# How a nanobody met YtxJ, swap by swap

The starting design was a nanobody that lay across helices and loops of YtxJ, a bacillithiol system redox-active protein from Bacteroidota. All structures and effects described here come from a structure prediction model, and real binding may differ.

Target sequence: MKDWTSLNQISQIDDIKAVQGYSLIFKHSTRCSISMMAKRTFERYWDVIPDRVSLYFLDLINHRDISAYIAETFHVHHESPQILLIKDGECILDASHGDISADEVAEVINA

Starting nanobody: QVQLQESGGGLVQAGGSLRLSCTYSGQTSSIVAMGWFRQAPGKERETVATIFLRNGVTQYADAVKGRFTISRDNAKDTVYLEMNSLKPEDTAVYYCASQPGDADDDADLNWGQGTQVTVSS

Structure prediction before any mutation:
């Protein structure tokens, strides 16, 4: 059963960088209604993503330092909403706004 | 700057239909998404439906899914909200909003002035 882990400490990003396997980071603003709806829509269809993927969300407004550290660590320009799929410490997929798709995440993992 | 003009509101009986229109103009190349929102008296504004302009992806609030449809006409720079099977609880002022690519907050959106929808029982 899928559940989000909240990103609220910089050290969690270091942990994600060090892990072997898949992690998904969903960055969104809790003050932008369109971003919040994108997250709900992603959740509606996320059963296609394998359970072995660790799922993280970032409340971007309250954690701009973590957002900046994600961009630096994985070399992906910040956007909002945005997903990053991390495999073995490297970002292998990023998508923003209307490009965010649970199906695409599953396709990349199964490729 | 982006300007938005809503139209199509009015009074309708429960079970009826309305179509709202939102025409956008100005610096429209910065717009990544359009949304319909509503606010009933004494309640917080809520998101009803969104559409991403690049690829046409639509998203809906649970309360309206299956009853409301957001769509756009690129030739007319217009976004629509088709509202079917209307209920008294749909009574609200409906707002159109545009999202620039750098928006992080609803305050960063461009908002229309709103159009009243009243659903009588």
């Amino acid at each position: 059963m899928k559940d989000w882990t909240s990103l609220n400490q910089i050290s969690q990003i270091d942990d994600i960088k060090a892990v072997q396997g898949y992690s998904l980071i969903f960055k969104h603003s809790t003050r932008c209604s369109i971003s919040m709806m994108a997250k709900r829509t992603f959740e509606r269809y996320w059963d296609v993503i394998p359970d072995r993927v660790s799922l993280y969300f970032l409340d971007l407004i309250n954690h701009r330092d973590i957002s900046a550290y994600i961009a630096e660590t994985f070399h992906v320009h910040h956007e909002s909403p945005q997903i990053l799929l991390i495999k073995d410490g490297e970002c292998i997929l990023d998508a923003s706004h209307g490009d965010i798709s649970a199906d695409e995440v599953a396709e990349v993992i199964n490729a | 700057q982006v300007q938005l003009q809503e139209s199509g509101g009015g009074l309708v009986q429960a079970g009826g239909s309305l179509r709202l229109s939102c025409t956008y103009s100005g610096q429209t190349s910065s717009i990544v998404a359009m949304g319909w929102f509503r606010q009933a008296p004494g309640k917080e504004r809520e998101t009803v439906a969104t559409i991403f302009l690049r690829n046409g992806v639509t998203q809906y609030a649970d309360a309206v899914k299956g009853r409301f449809t957001i769509s756009r006409d690129n030739a007319k720079d217009t976004v629509y909200l088709e509202m079917n099977s209307l209920k008294p609880e749909d009574t609200a002022v409906y707002y159109c909003a545009s999202q620039p690519g750098d928006a992080d907050d609803d305050a960063d959106l461009n908002w229309g002035q709103g159009t009243q929808v009243t659903v009588s029982s």

Residues are numbered sequentially along each chain, not by an antibody scheme. The binder's A33, T50, F52 and Q99 gathered around target I34. In CDR2, F52, R54 and N55 met the target loop from H97 to D99. In CDR3, the acidic run of D104, D105 and D106 faced target S29, R31, C32, S33, I61 and R64. The framework also took part, with T47 against target M37 and D62 in a salt bridge with target R44.

## The acidic run in CDR3 and the face of CDR2

The first mutant combined A33V with D106E, and it underperformed the starting design in silico. The valine added contact with target H97. The longer glutamate kept the hydrogen bonds to target R31 and S33 but no longer nestled against that serine, while binder N55 lost its bond to the target G98 backbone. Either larger side chain may have disturbed the fit.

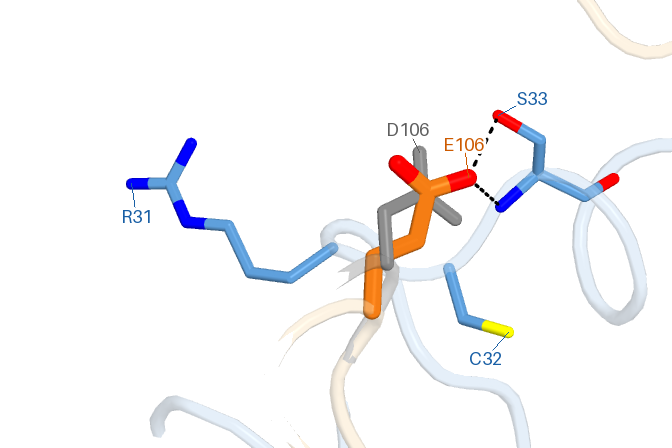
D106E beside target R31, C32 and S33, with the old side chain in gray, the new one in orange and target residues in blue. The close-ups each come from a single predicted structure, whose polar contacts are dashed; the description keeps to bonds found in a majority of the models.

R54N left predicted affinity about the same. The arginine had formed a salt bridge with target D99, whereas the neutral asparagine only brushed target G98 and D99. That bridge apparently contributed little, and the starting design remained the current lead.

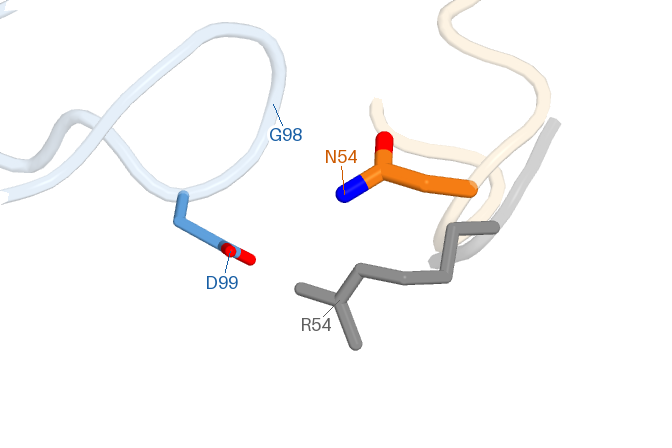
R54N near target G98 and D99.

With D102F and D104E together, predicted affinity was higher. Position 102 had no lasting target contact before or after. At 104, glutamate preserved the backbone hydrogen bond to target S29 and the salt bridge to R64, traded target I61 for L60 and S80, and gained a hydrogen bond to target H78. Its extra reach is a plausible explanation, although neither swap was tested alone. Both were carried forward.

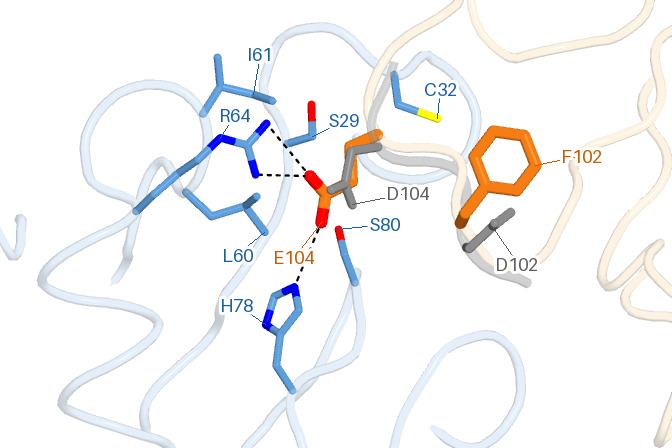
D104E and D102F, with target residues including S29, L60, R64, H78 and S80.

Pairing V57Y with D105N was computed to be strongly unfavorable. The tyrosine made fuller contact with target G98 than valine had, and the asparagine still lay against target R31. Elsewhere, binder A33 slipped off target I34, and binder E104 off target S80. Added bulk or the loss of a negative charge beside an arginine may have mattered, but these modest changes did not clearly explain so large a drop.

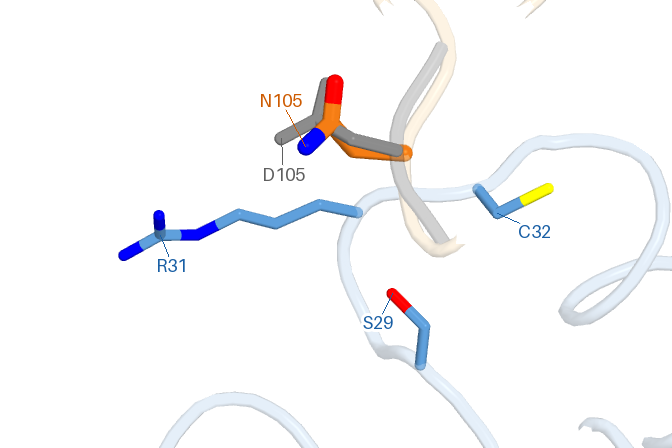
D105N alongside target S29, R31 and C32.

The mutant carrying F52S and D106G underperformed the current lead by a wide margin in silico. It could not be placed reliably on the target, so its contacts were unknown. The swaps removed both the ring that had met target I34, H97 and G98 and the carboxylate beside target S33, perhaps weakening separate anchors at once.

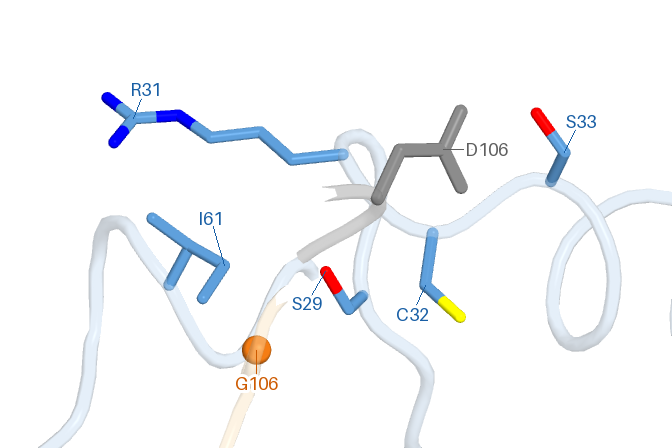
D106G laid onto the earlier design's pose, near target S29, R31, C32, S33 and I61.

G101P was computed to be roughly neutral and was not kept. Proline, like glycine, only grazed target H97. Binder V32 and L109 gained contact with target H97 and I34, respectively, while binder E104 lost target S80. The loop seemed to tolerate a stiffer residue here without profiting from it.

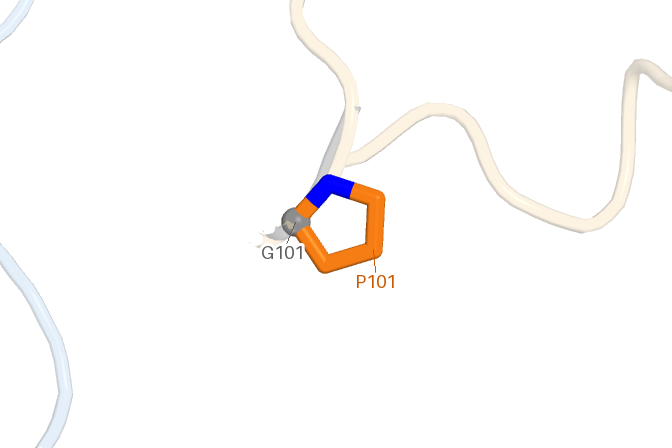
G101P, with no target residue near enough to draw.

Predicted affinity was much lower for Q59N with D106M. The shorter amide at 59 stayed against target M37 and formed a hydrogen bond to target T41. Methionine kept the backbone bond to target R31 and still touched C32 and S33, but the aspartate's hydrogen bonds to that serine were gone, as was the bond from binder K65 to target Y45. Filling the space at 106 was probably no substitute for polar bonding, though Q59N may have shared the cost.

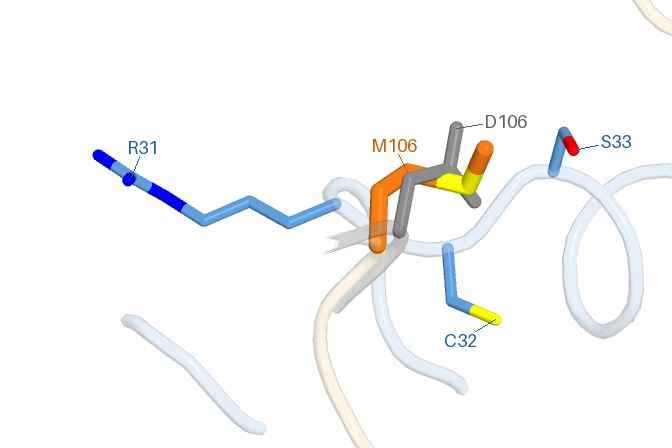
D106M next to target R31, C32 and S33.

The single swap F52Y outperformed the current lead in silico and was adopted. Tyrosine stayed against target H97 and G98. It left target I34, as did binder A33, while binder L109 moved in on that residue. No hydrogen bond appeared for the new hydroxyl, so the gain may have come from subtle repacking around a preserved aromatic ring.

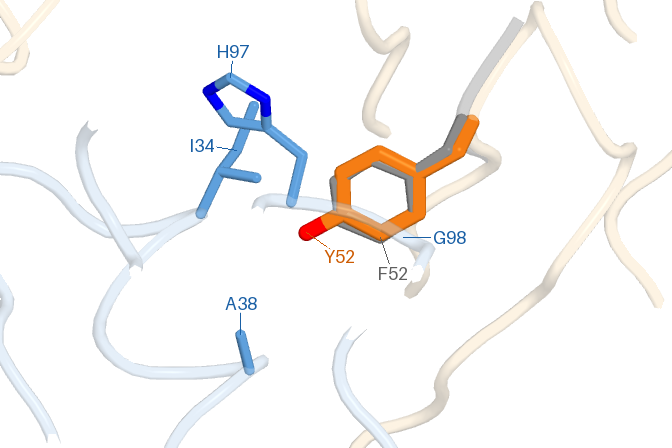
F52Y among target I34, A38, H97 and G98.

R54S plus D105P proved strongly unfavorable in the computation. Serine gave up the salt bridge to target D99. Proline left target R31 for L60 and made a backbone hydrogen bond to target S29, while binder E104 lost its bonds to target S29 and H78. Since R54N had shed the same bridge harmlessly, a proline-driven rearrangement of CDR3 seemed the likelier cause.

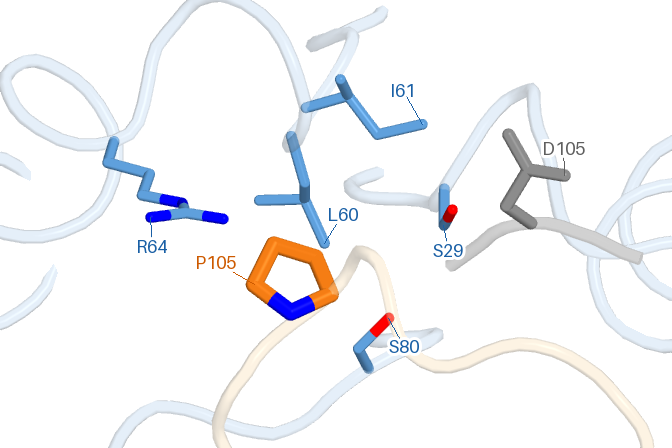
D105P, with the old binder laid onto the new pose, near target S29, L60, I61, R64 and S80.

## The rim of the interface and the contacts around target D99

Combining M34V and A103M lowered predicted affinity. Position 34 had no consistent target contact in either form, and methionine at 103 lost the alanine's faint touch on target S80. Binder F37 and L109 came away from target I34, although binder V32, A33 and V57 gained contacts. The effect was presumably indirect.

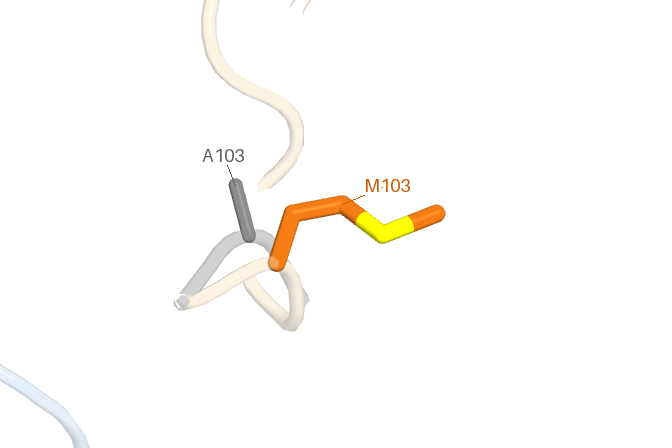
A103M, with no target residue within drawing range.

When M34V was paired with G101P instead, the mutant ran level with the current lead in silico and did not replace it. Neither new residue engaged the target, and binder E104 lost its contact with target S80. As G101P had been neutral alone, M34V appeared tolerable too.

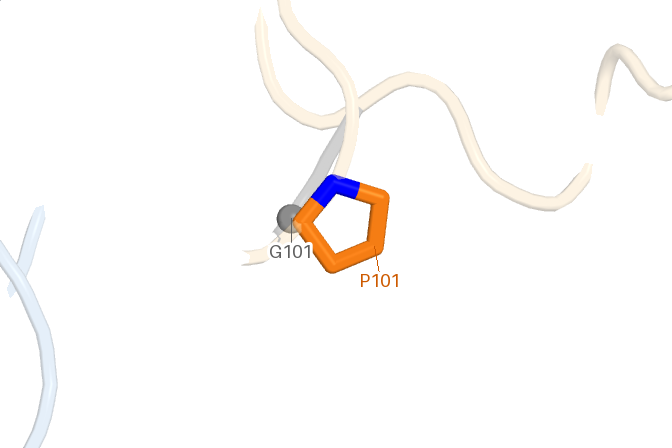
G101P in close-up, with no target residue close enough to show.

N55M with D105Q was computed to be unfavorable. Glutamine at 105 maintained contact with target R31. At 55, asparagine had hydrogen-bonded to target D99 and the G98 backbone, whereas methionine merely skimmed D99. Losing that small polar group was the most visible cost, though the charge removed at 105 could also have counted.

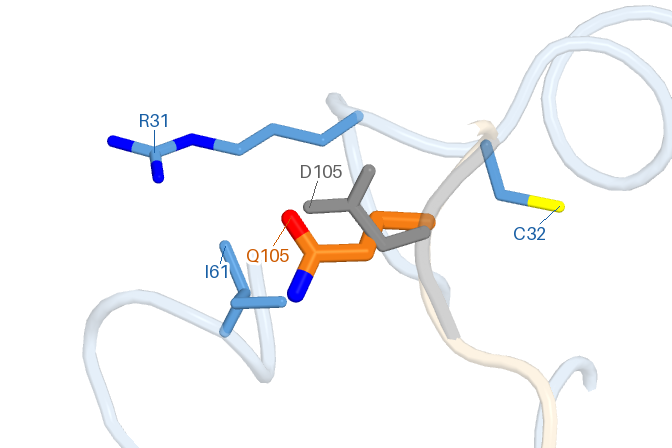
D105Q with target R31, C32 and I61.

A33D and N55Y together gave a far lower predicted affinity. The aspartate leaned on target I34 and hydrogen-bonded to target H97. Tyrosine rested against target D99 without the asparagine's hydrogen bonds, and binder R54 lost its salt bridge, though binder D105 gained one with target R31. Likely liabilities were the missing bonds at 55 and a charge placed against a hydrophobic isoleucine.

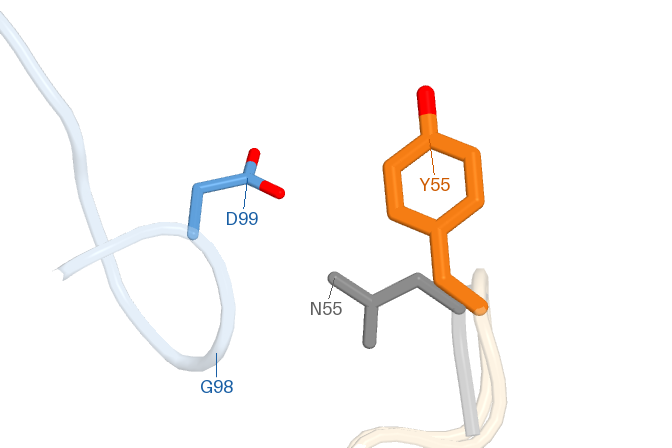
N55Y beside target G98 and D99.

## Around target I34 and H97, and along CDR3

The next mutant, Y52L with D106T, underperformed heavily in silico. No dependable binding arrangement emerged. Leucine lacked the flat ring that had lain on target H97 and G98, and threonine lacked the carboxylate that had faced target S33. Because both positions again changed together, their contributions could not be separated.

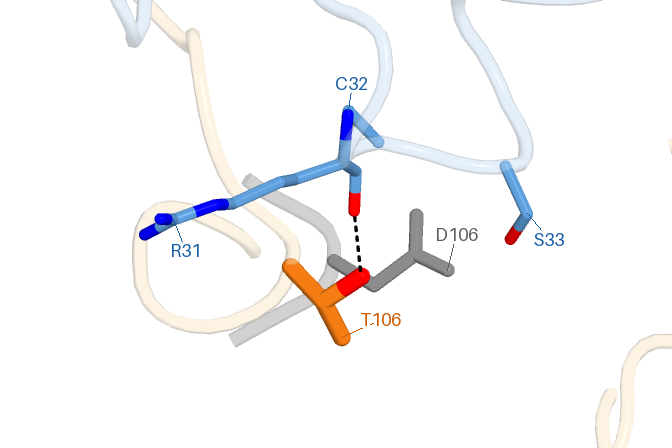
D106T with target R31, C32 and S33.

On its own, A103M lowered predicted affinity. The light contact with target S80 disappeared again, and binder F37 and L109 again left target I34. New contacts from binder A33 and D105 did not compensate. This swap could therefore account for the earlier result with M34V, perhaps because its bulk shifted CDR3.

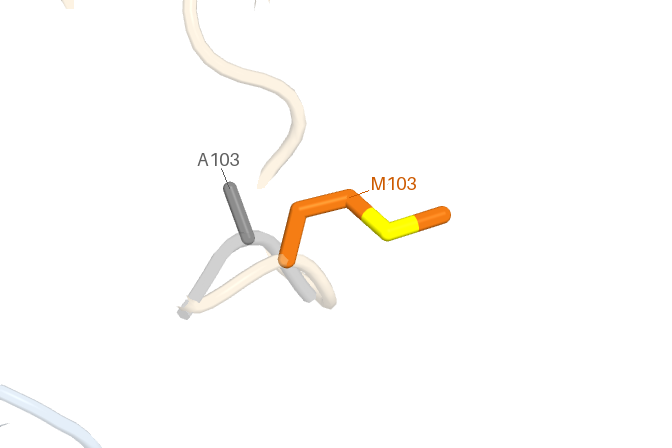
The A103M swap, with no target residue near enough to appear.

V32Q with Q99A was computed to be favorable, and this mutant became the current lead. Valine had made no stable target contact, but glutamine lay against target H97 and hydrogen-bonded to it. Alanine at binder position 99 retained only a trace of the former contact with target I34. The new polar partner for the histidine was an appealing explanation, though the smaller residue at 99 may also have eased the fit.

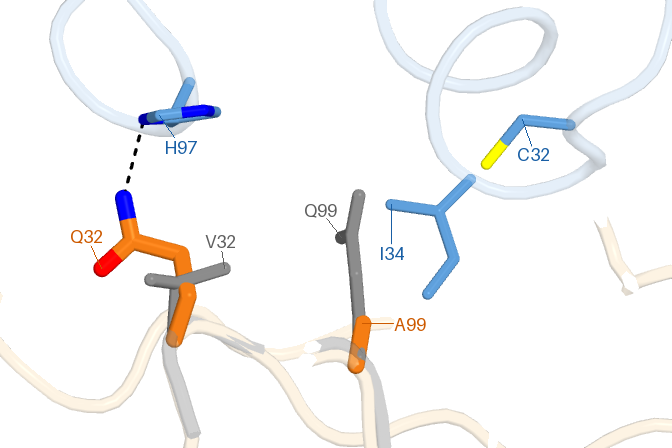
Q99A and V32Q around target C32, I34 and H97.

The reversal Q32V, made together with L109A, underperformed the current lead in silico. Valine still touched target H97 but could not hydrogen-bond to it, and alanine fell short of target I34, which leucine had reached. Either the polar or the hydrophobic loss could have been responsible.

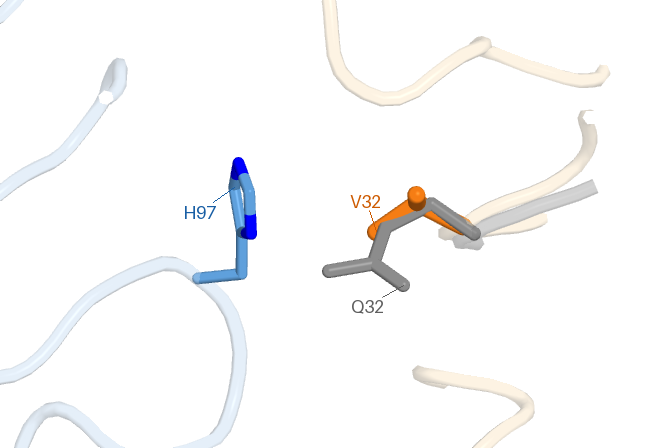
Q32V next to target H97.

Predicted affinity was far lower with Y52G. Tyrosine had covered target I34, H97 and G98 in the current lead, while glycine scarcely reached G98. Binder Q32 lost its hydrogen bond to target H97, and the binder Y60 backbone lost its bond to target R44. A new backbone bond between binder G101 and target S80 did not make up the difference. The ring apparently helped seat the wider interface.

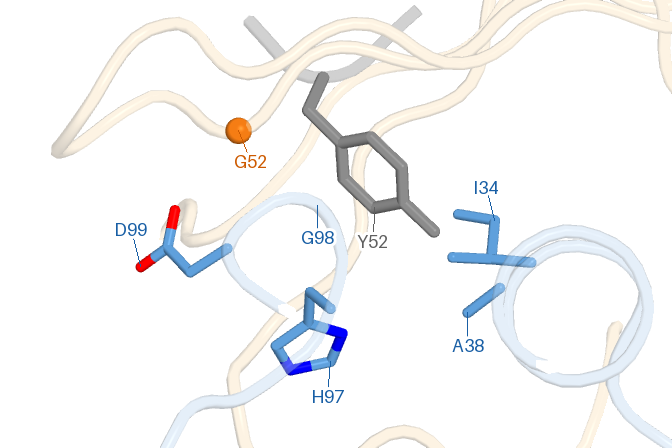
Y52G among target I34, A38, H97, G98 and D99.

## The interface as a whole

The best design overall carried V32Q, F52Y, Q99A, D102F and D104E, and its predicted affinity was far higher than that of the start. Its interface was modelled with confidence.

Final nanobody: QVQLQESGGGLVQAGGSLRLSCTYSGQTSSIQAMGWFRQAPGKERETVATIYLRNGVTQYADAVKGRFTISRDNAKDTVYLEMNSLKPEDTAVYYCASAPGFAEDDADLNWGQGTQVTVSS

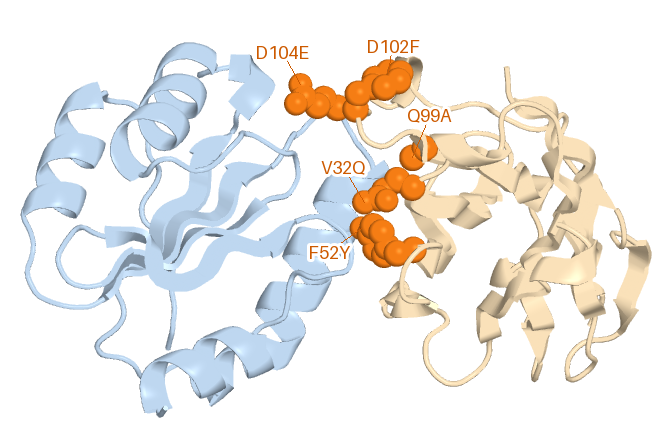
The final complex, with the target in pale blue, the binder in pale orange and side chains that differ from the start as orange spheres.

The predictions favored an aromatic ring at binder position 52, against target I34, H97 and G98. Single swaps supported this directly, with tyrosine ahead of phenylalanine and far ahead of glycine. Paired swaps suggested keeping hydrogen-bonding amides nearby, Q32 for target H97 and N55 for target G98 and D99, along with hydrophobic L109 for target I34.

In CDR3, the predictions favored an acidic run: E104 reaching target R64 and H78, D105 beside target R31, and the short D106 bonding to target S33. Every mutant that changed 105 or 106 lost ground, although each carried a second swap. Binder Q59 and the framework completed the interface along target M37, T41, R44 and Y45.

Binder positions 34, 54 and 101 appeared more forgiving. The predictions argued against removing the ring at 52 or putting a bulky methionine at 103 and, less directly, against a charge at 33, large residues at 55 or 57, and proline at 105.